The starting design is a 119-residue nanobody set against a stress-response A/B barrel domain-containing protein from Alphaproteobacteria. Its CDR2 lies along a helical part of the target and the loop that follows, while CDR3 rests on a neighbouring strand. All structures and effects described here are computed predictions and may not reflect real binding.

Target sequence: MHRHTVLFNLKEDANETQVIERLRELAALPTVVAMVLEENIVPISDNSPYKWCLIGDFNDTDAREAYEKHETHVDIIRTTFLPNISGFIMSDINF

Starting nanobody: QVQLQESGGGLVQAGGSLRLSCAASGISLKNNVLAWYRQTPGKQRERIAIIMRFDIDNYVDSVKGRFTISRDDAKNTMYLQMNSLIPEDTAVYYCNLMSFPGGGERSFWGRGTQVTVSS

Here is the predicted structure of the unmutated complex.
Amino acid sequence: MHRHTVLFNLKEDANETQVIERLRELAALPTVVAMVLEENIVPISDNSPYKWCLIGDFNDTDAREAYEKHETHVDIIRTTFLPNISGFIMSDINF
Amino acid sequence: QVQLQESGGGLVQAGGSLRLSCAASGISLKNNVLAWYRQTPGKQRERIAIIMRFDIDNYVDSVKGRFTISRDDAKNTMYLQMNSLIPEDTAVYYCNLMSFPGGGERSFWGRGTQVTVSS
């Protein structure tokens, strides 16, 4: 099992509802076993500086790479994620 | 020790082209997030181009269609191809690498290279 985690913030001028709606489409992509995209319930602080959390589970690292290469994922990242984020962090683990 | 070193800056006429290079040592560019920033005196650094795994890239509107970020993981070097340069592109250009070891963010910067576009 591979877990891909992305914590991120959006720019102040981003249309948050539209961005989040577009990102939720990632859950329907092939190879995704499960995906969660939710707002962090902890107030923003030095120890928890990111508002949004996206977690995707895949059968293995190859499945996560196939998801990343999928043309719909590429389009969403290029046109929606990268233009609208102010910062992000990511983690990939196998379990 | 991680080091990023920019090269390829200089003086160029408006309408001209430059290619900036950023060689990395002590860290691999592979699987990391790479960007170019620029800064004019008295302003904050502006991210103008970013590239992720599988060459997923994005540009600010002021450089879109004129600048191209790229990387060569085998040479451990990233590039910024700058075409159709205008005087407003005059700035110090910085390469940036963002790495996420163990879920934490590590951000590394080059020392910068001056680009000056004359009219």
């Amino acid at each position: 099992m591979h877990r891909h985690t992305v914590l991120f913030n959006l720019k102040e001028d981003a249309n948050e509802t539209q961005v989040i709606e577009r990102l939720r489409e990632l859950a329907a992509l092939p190879t995704v076993v499960a995906m969660v995209l939710e707002e962090n319930i902890v107030p923003i602080s030095d120890n928890s500086p990111y508002k949004w959390c996206l977690i995707g589970d895949f059968n293995d690292t190859d499945a996560r790479e196939a998801y990343e290469k999928h043309e719909t994922h590429v389009d969403i990242i290029r046109t929606t994620f990268l233009p609208n984020i102010s910062g992000f962090i990511m983690s990939d683990i196998n379990f | 020790q991680v080091q990023l070193q920019e090269s390829g800056g200089g003086l160029v006429q408006a309408g001209g082209s430059l290619r900036l290079s950023c060689a990395a040592s002590g860290i691999s560019l592979k699987n990391n997030v790479l960007a170019w920033y620029r800064q004019t005196p008295g302003k904050q650094r502006e991210r103008i181009a970013i590239i992720m795994r599988f060459d997923i890239d994005n540009y600010v509107d002021s450089v879109k269609g004129r600048f191209t970020i790229s990387r060569d993981d085998a040479k451990n070097t990233m590039y910024l191809q700058m075409n159709s340069l205008i005087p407003e592109d005059t700035a110090v250009y910085y390469c940036n690498l963002m790495s996420f070891p163990g879920g934490g963010e590590r951000s590394f910067w080059g020392r910068g290279t001056q680009v000056t576009v004359s009219s």

Numbering is sequential along each chain, with no antibody scheme applied. Binder R53 forms salt bridges with target E68 and D92, and binder D57 forms another with target R78. Nonpolar binder side chains cover target V74, I77, L82 and the strand from F88 to M90. Each design is made from the best so far, called the parent, and compared with it.

The first design changes D to R at position 55, D to E at 57 and F to Y at 100. In the parent, the D55 backbone hydrogen-bonds to target R78, D57 pairs with that arginine, and F100 covers target F88, I89 and M90. The design scores below the parent. Y100 hydrogen-bonds to target R64 and D92, but binder R53 loses its bridge to D92 and E57 only grazes R78. The new bonds apparently do not repay the lost ion pairs.

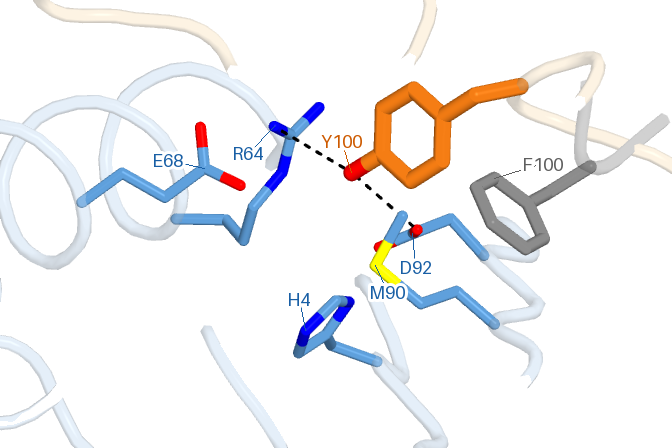
F to Y at position 100 near target R64, M90 and D92, with the old binder overlaid on the new pose (old side chain gray, new orange, target blue). Only one of the repeated predictions is pictured each time, with dashes for its possible hydrogen bonds; the text goes by what most predictions agree on, which may be fewer bonds.

Next come D to Q at position 57, G to D at 103 and E to F at 105, replacing the partner of target R78, a glycine skimming target I89 to S91, and a contact with target I89. Computed binding drops sharply. No reliable pose emerges, so the cause is uncertain, though glutamine cannot supply the charge that paired with R78.

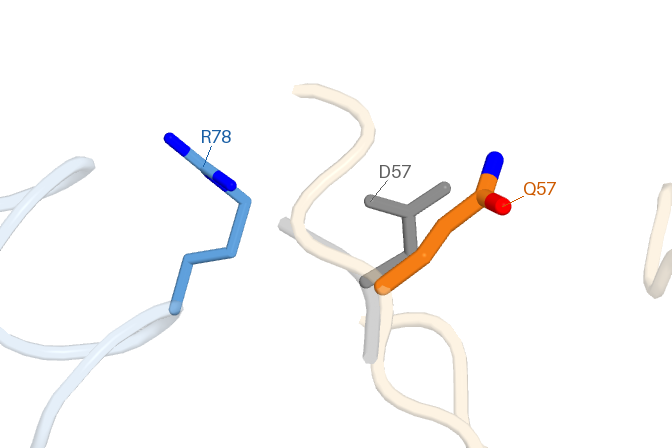
D to Q at position 57, with target R78.

Another design combines D to F at position 57, N to T at 58 and G to D at 103. Alongside the D57 bridge and the light G103 contact, this alters N58, which hydrogen-bonds to the target R78 backbone and lies against L82 and P83. It is expected to be a weaker binder. F57 holds R78 only through a backbone bond, T58 keeps just L82, and binder M52 leaves target L82 and F88, suggesting a looser fit overall.

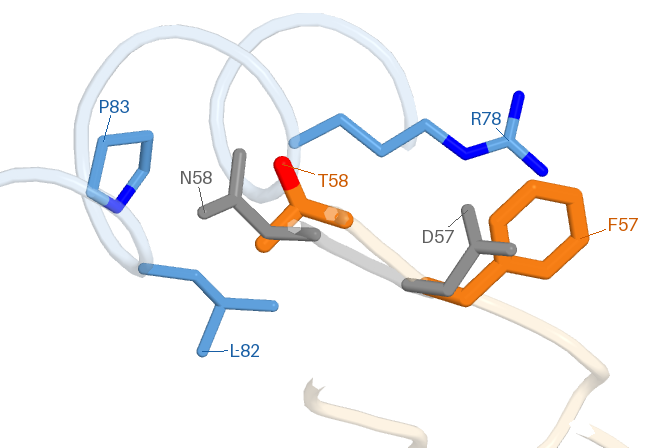
N to T at position 58 and D to F at 57, with target R78, L82 and P83.

R to G at position 53 removes the side chain that bridges target E68 and D92 while sitting near the like-charged R64. Computed binding goes down. Glycine makes no lasting contact, so the two salt bridges seem to be worth more than any repulsion from R64.

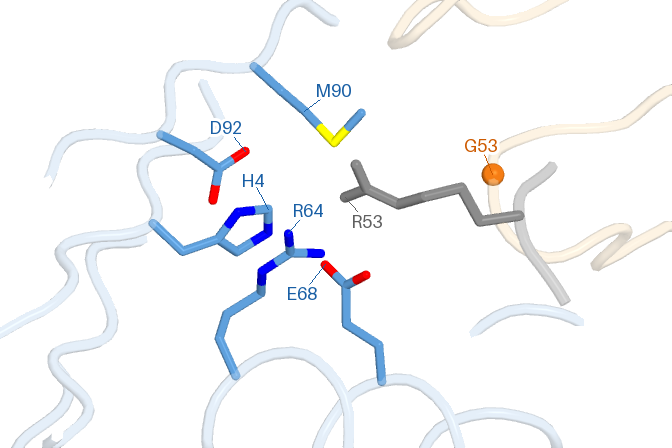
R to G at position 53, with target R64, E68 and D92.

R to K at position 53 is paired with I to L at 56, where isoleucine rests on target V74, I77 and R78. The pair scores far below the parent and has no dependable pose. Charge and hydrophobicity are preserved, so side-chain shape probably matters at one or both sites.

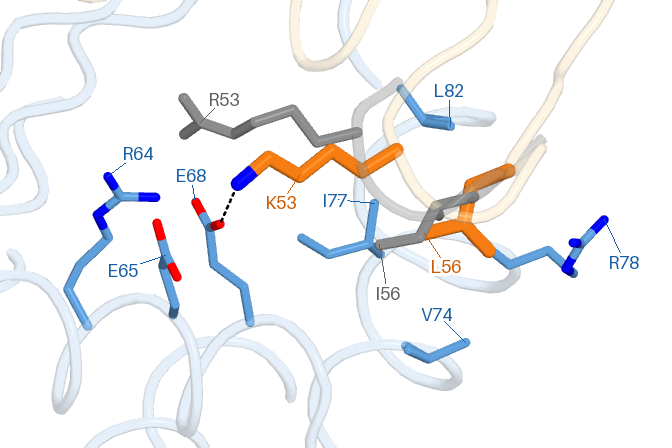
I to L at position 56 and R to K at 53, with target E68, V74, I77 and R78.

D to G at position 57 and N to E at 58 replace the residues bonded to the side chain and backbone of target R78. A much weaker binder is expected, and its placement is unresolved. Moving the acid along by one residue may both break the bridge and put a charge against nonpolar target L82.

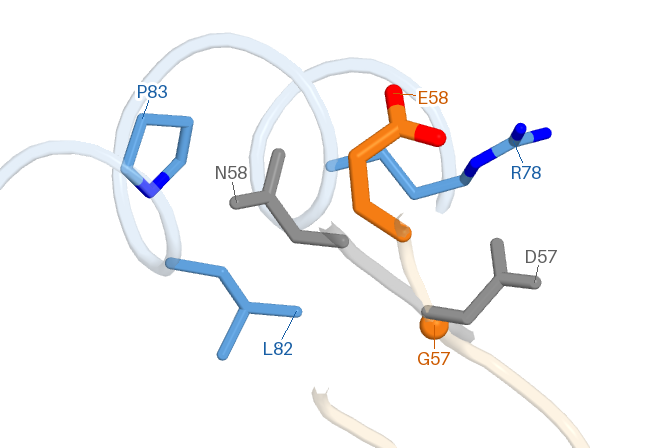
N to E at position 58 and D to G at 57, with target R78, L82 and P83.

N to Y at position 58, on its own, replaces the asparagine that bonds to the target R78 backbone and touches L82 and P83. Computed binding goes up, and this design becomes the parent. Y58 keeps L82 and P83, although the hydrogen bond goes and binder I56 no longer leans on R78. A broad ring probably covers this leucine and proline better than a small amide.

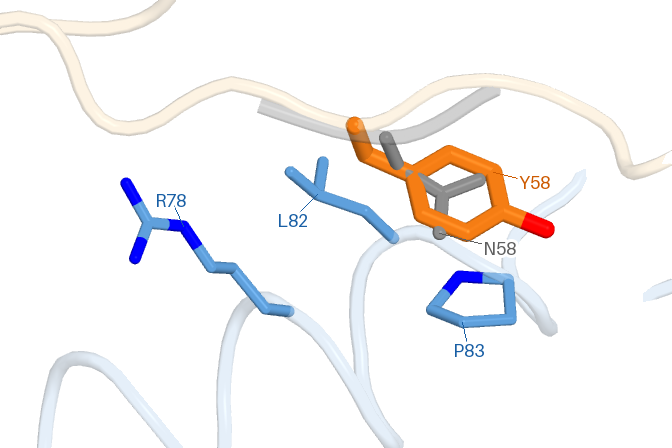
N to Y at position 58, with target R78, L82 and P83.

R to Q at position 53 and D to N at 55 neutralize the partner of target E68 and D92 and a residue now just brushing target R78. This scores below the parent. N55 still brushes R78, while Q53 hardly reaches R64 and E68, which points to the missing salt bridges.

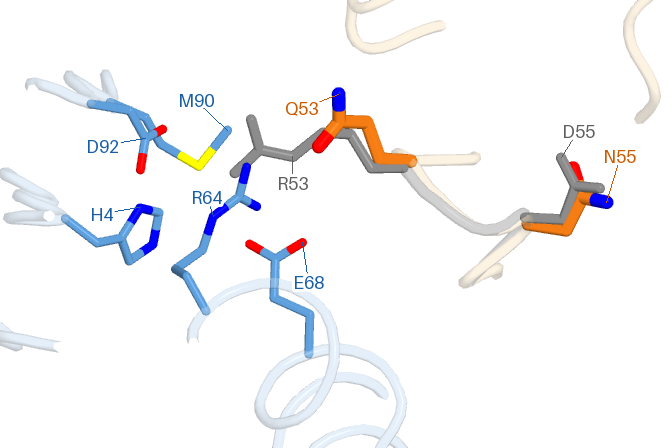
R to Q at position 53 and D to N at 55, with target R64, E68 and D92.

I to E at position 50 and I to N at 56 affect the isoleucines on target L82 and on target V74 and I77. Computed binding falls steeply, with no trustworthy pose. Burying polar groups against these greasy residues is likely to be costly.

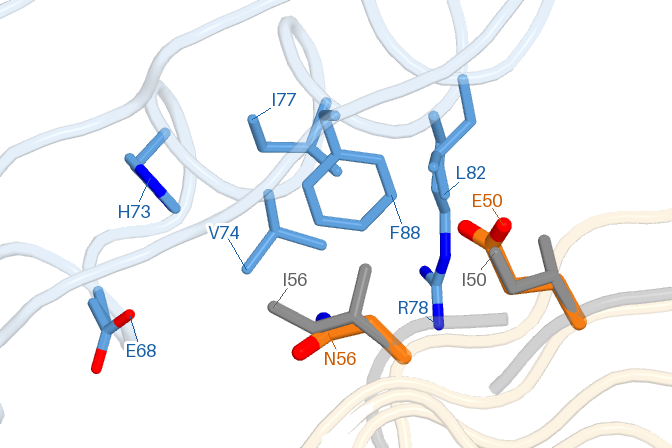
I to N at position 56 and I to E at 50, overlaid on the parent's pose, with target V74, I77 and L82.

The next design has I to F at position 50, Y to H at 58 and F to L at 100. The old residues touch target L82, L82 with P83, and I89 with M90, respectively. It scores far below the parent and cannot be placed with confidence. Reshaping both nonpolar patches may spoil the fit, but no single mutation can be blamed.

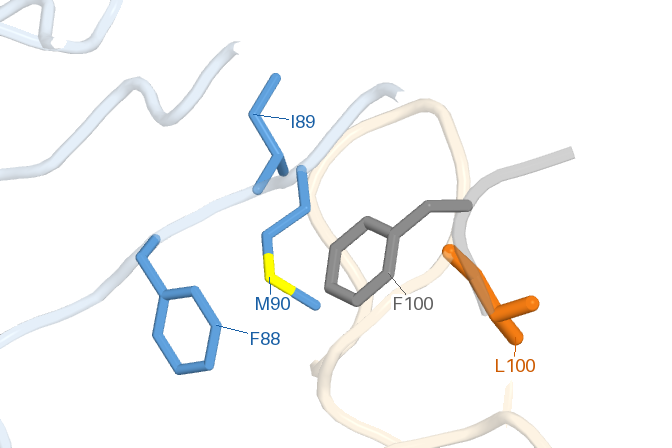
F to L at position 100, overlaid on the parent's pose, with target F88, I89 and M90.

L to F at position 29, M to L at 52 and G to A at 104 come together. Only M52 has steady contacts, with target L82 and F88. The result is expected to be a stronger binder, and all three mutations carry forward. L52 keeps L82, binder R53 gains target M90, and F29 and A104 stay clear of the target. Subtle repacking or steadier loops could be responsible, but the contributions cannot be separated.

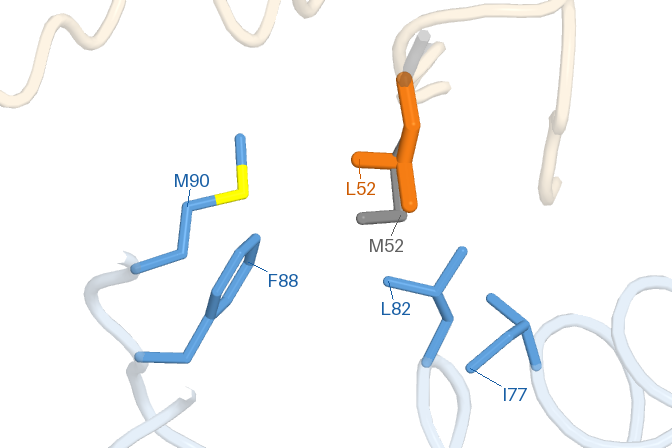
M to L at position 52, with target L82, F88 and M90.

R to Q at position 53 returns, now with D to Y at 55. The arginine touches target E68, D92 and M90, and the aspartate grazes target R78. Computed binding goes down a long way, leaving no clear pose. Losing the bridges presumably hurts again, and the bulky tyrosine may add to the cost.

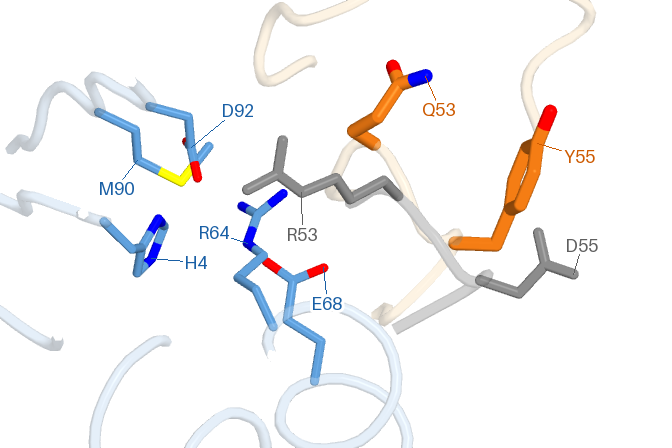
R to Q at position 53 and D to Y at 55, with target E68, M90 and D92.

F to T at position 54 and Y to R at 58 replace two rings, one lying on target E65, E68 and K69, the other on target L82 and P83. The design scores well below the parent, and its pose is uncertain. Both sites may need a flat surface that these replacements lack.

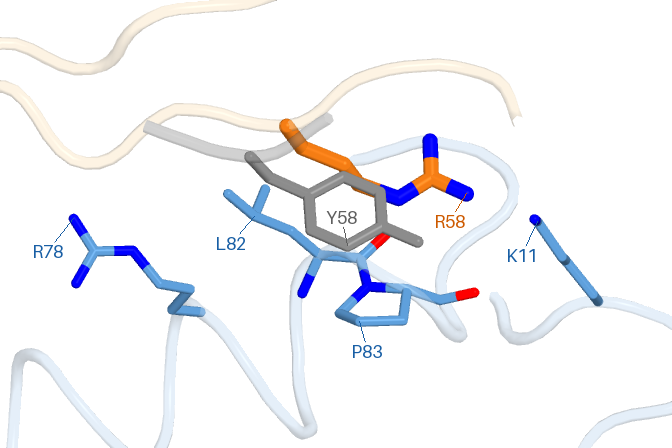
Y to R at position 58, with target R78, L82 and P83.

In CDR3, M to E at position 98 accompanies E to K at 105. M98 has no steady target contact, and E105 only skims target Y50 and I89. This design scores above the parent and takes its place. K105 settles against I89, perhaps using the hydrocarbon part of its side chain. E98 stays off the target, though an indirect contribution is possible.

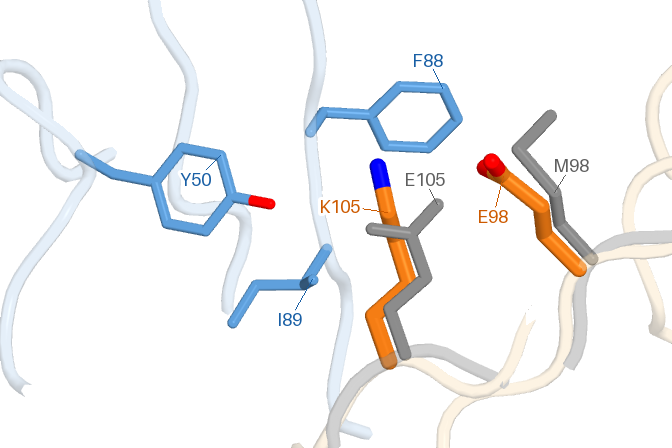
E to K at position 105 and M to E at 98, with target Y50, F88 and I89.

L to Y at position 52 and D to S at 55 alter a contact with target L82 and a faint one with target R78. The expected binding is much weaker. S55 loses touch, while Y52 reaches target I77, L82, F88 and M90. More contact is no guarantee of a better fit: the ring may crowd this site or bury its hydroxyl without a partner.

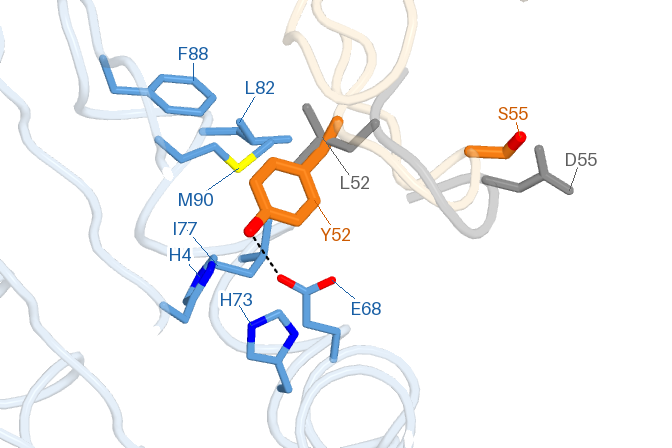
L to Y at position 52 and D to S at 55, with target I77, L82, F88 and M90.

With F to Y at position 54 and F to M at 100, the mutations fall on the rings covering target E65, E68 and K69 and target F88 to M90. Computed binding goes down. Y54 keeps its contacts and adds a hydrogen bond to target R64, but M100 retains only I89. Reduced coverage of the strand is the likelier cause.

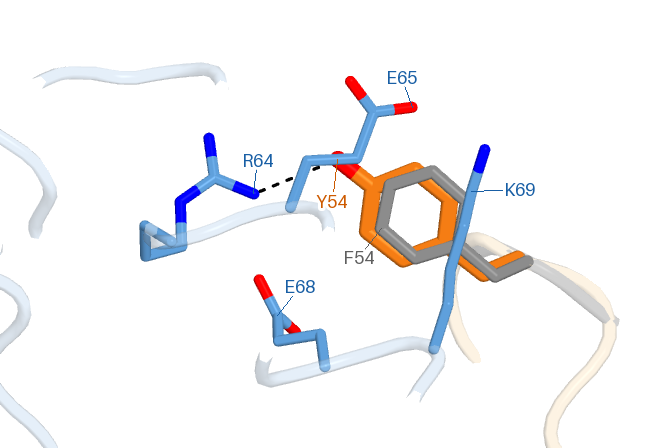
F to Y at position 54, with target R64, E65, E68 and K69.

R to D at position 106 reverses a charge that has no steady target contact. It scores below the parent. D106 is also out of contact, yet binder F100 loses target F88 and M90, and binder R53 loses M90. The effect looks indirect, possibly through the shape of CDR3.

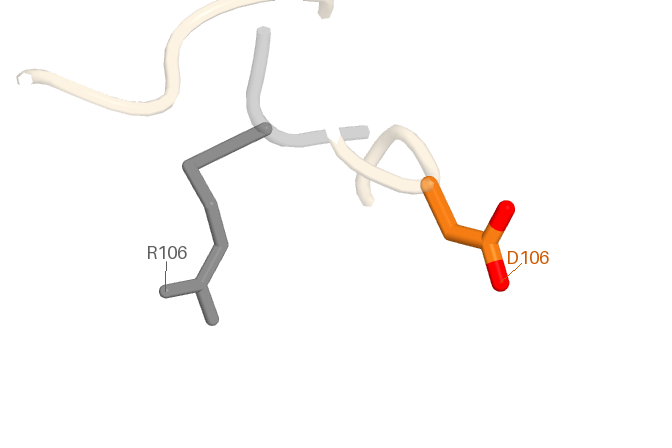
R to D at position 106, with the old binder overlaid on the new pose and no target residue near enough to draw.

V to T at position 33 and Y to M at 58 change the residues on target F88 and on target L82 and P83. A far weaker binder is predicted. M58 keeps both neighbours, but T33 scarcely meets F88 and binder F100 loses target M90. A hydroxyl beside F88, the loss of the ring at 58, or both could explain it.

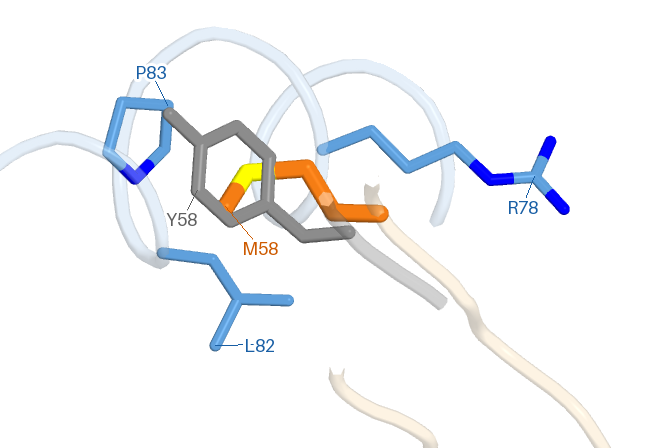
Y to M at position 58, with target R78, L82 and P83.

F to D at position 54, F to L at 100 and G to M at 103 replace the ring on target E65, E68 and K69, the ring on target F88 to M90, and the glycine skimming that strand. Computed binding falls heavily. D54 sits near the like-charged E68, L100 loses steady contact, and M103 only brushes I89. Repulsion and lost packing probably add up.

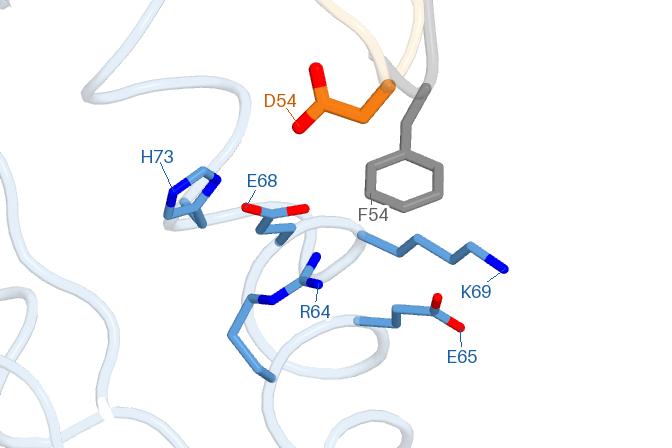
F to D at position 54, with target E65, E68 and K69.

The best design overall carries L to F at position 29, M to L at 52, N to Y at 58, M to E at 98, G to A at 104 and E to K at 105. It scores far above the starting design, with a confidently predicted interface.

Best design: QVQLQESGGGLVQAGGSLRLSCAASGISFKNNVLAWYRQTPGKQRERIAIILRFDIDYYVDSVKGRFTISRDDAKNTMYLQMNSLIPEDTAVYYCNLESFPGGAKRSFWGRGTQVTVSS

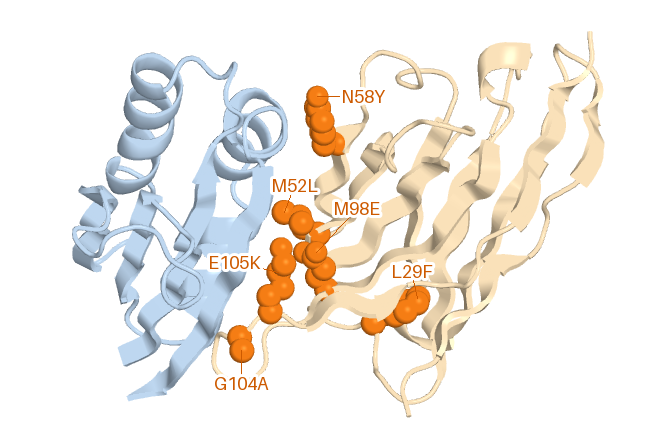
The whole final complex, target pale blue and binder pale orange, with side chains that differ from the start as orange spheres.

The predictions favor a binder that pairs two charged anchors with well-fitted nonpolar side chains. Arginine at binder position 53 bridges target E68 and D92, and aspartate at 57 meets target R78. Aromatic rings suit position 54 on the helix at E65 to K69, position 58 on L82 and P83, and position 100 on F88 to M90. Aliphatic residues fill in between: V33 on target F88, I50 and L52 on L82, and I56 on V74 and I77, with K105 resting on I89. Only positions 53, 58 and 106 are tested alone, so the other preferences are less certain.

The predictions argue against giving up either anchor, placing an acid beside target E68, making the aliphatic contacts polar or much bulkier, and trading ring packing for an extra hydrogen bond elsewhere. They also favor arginine over aspartate at binder position 106, even though it makes no steady contact with the target.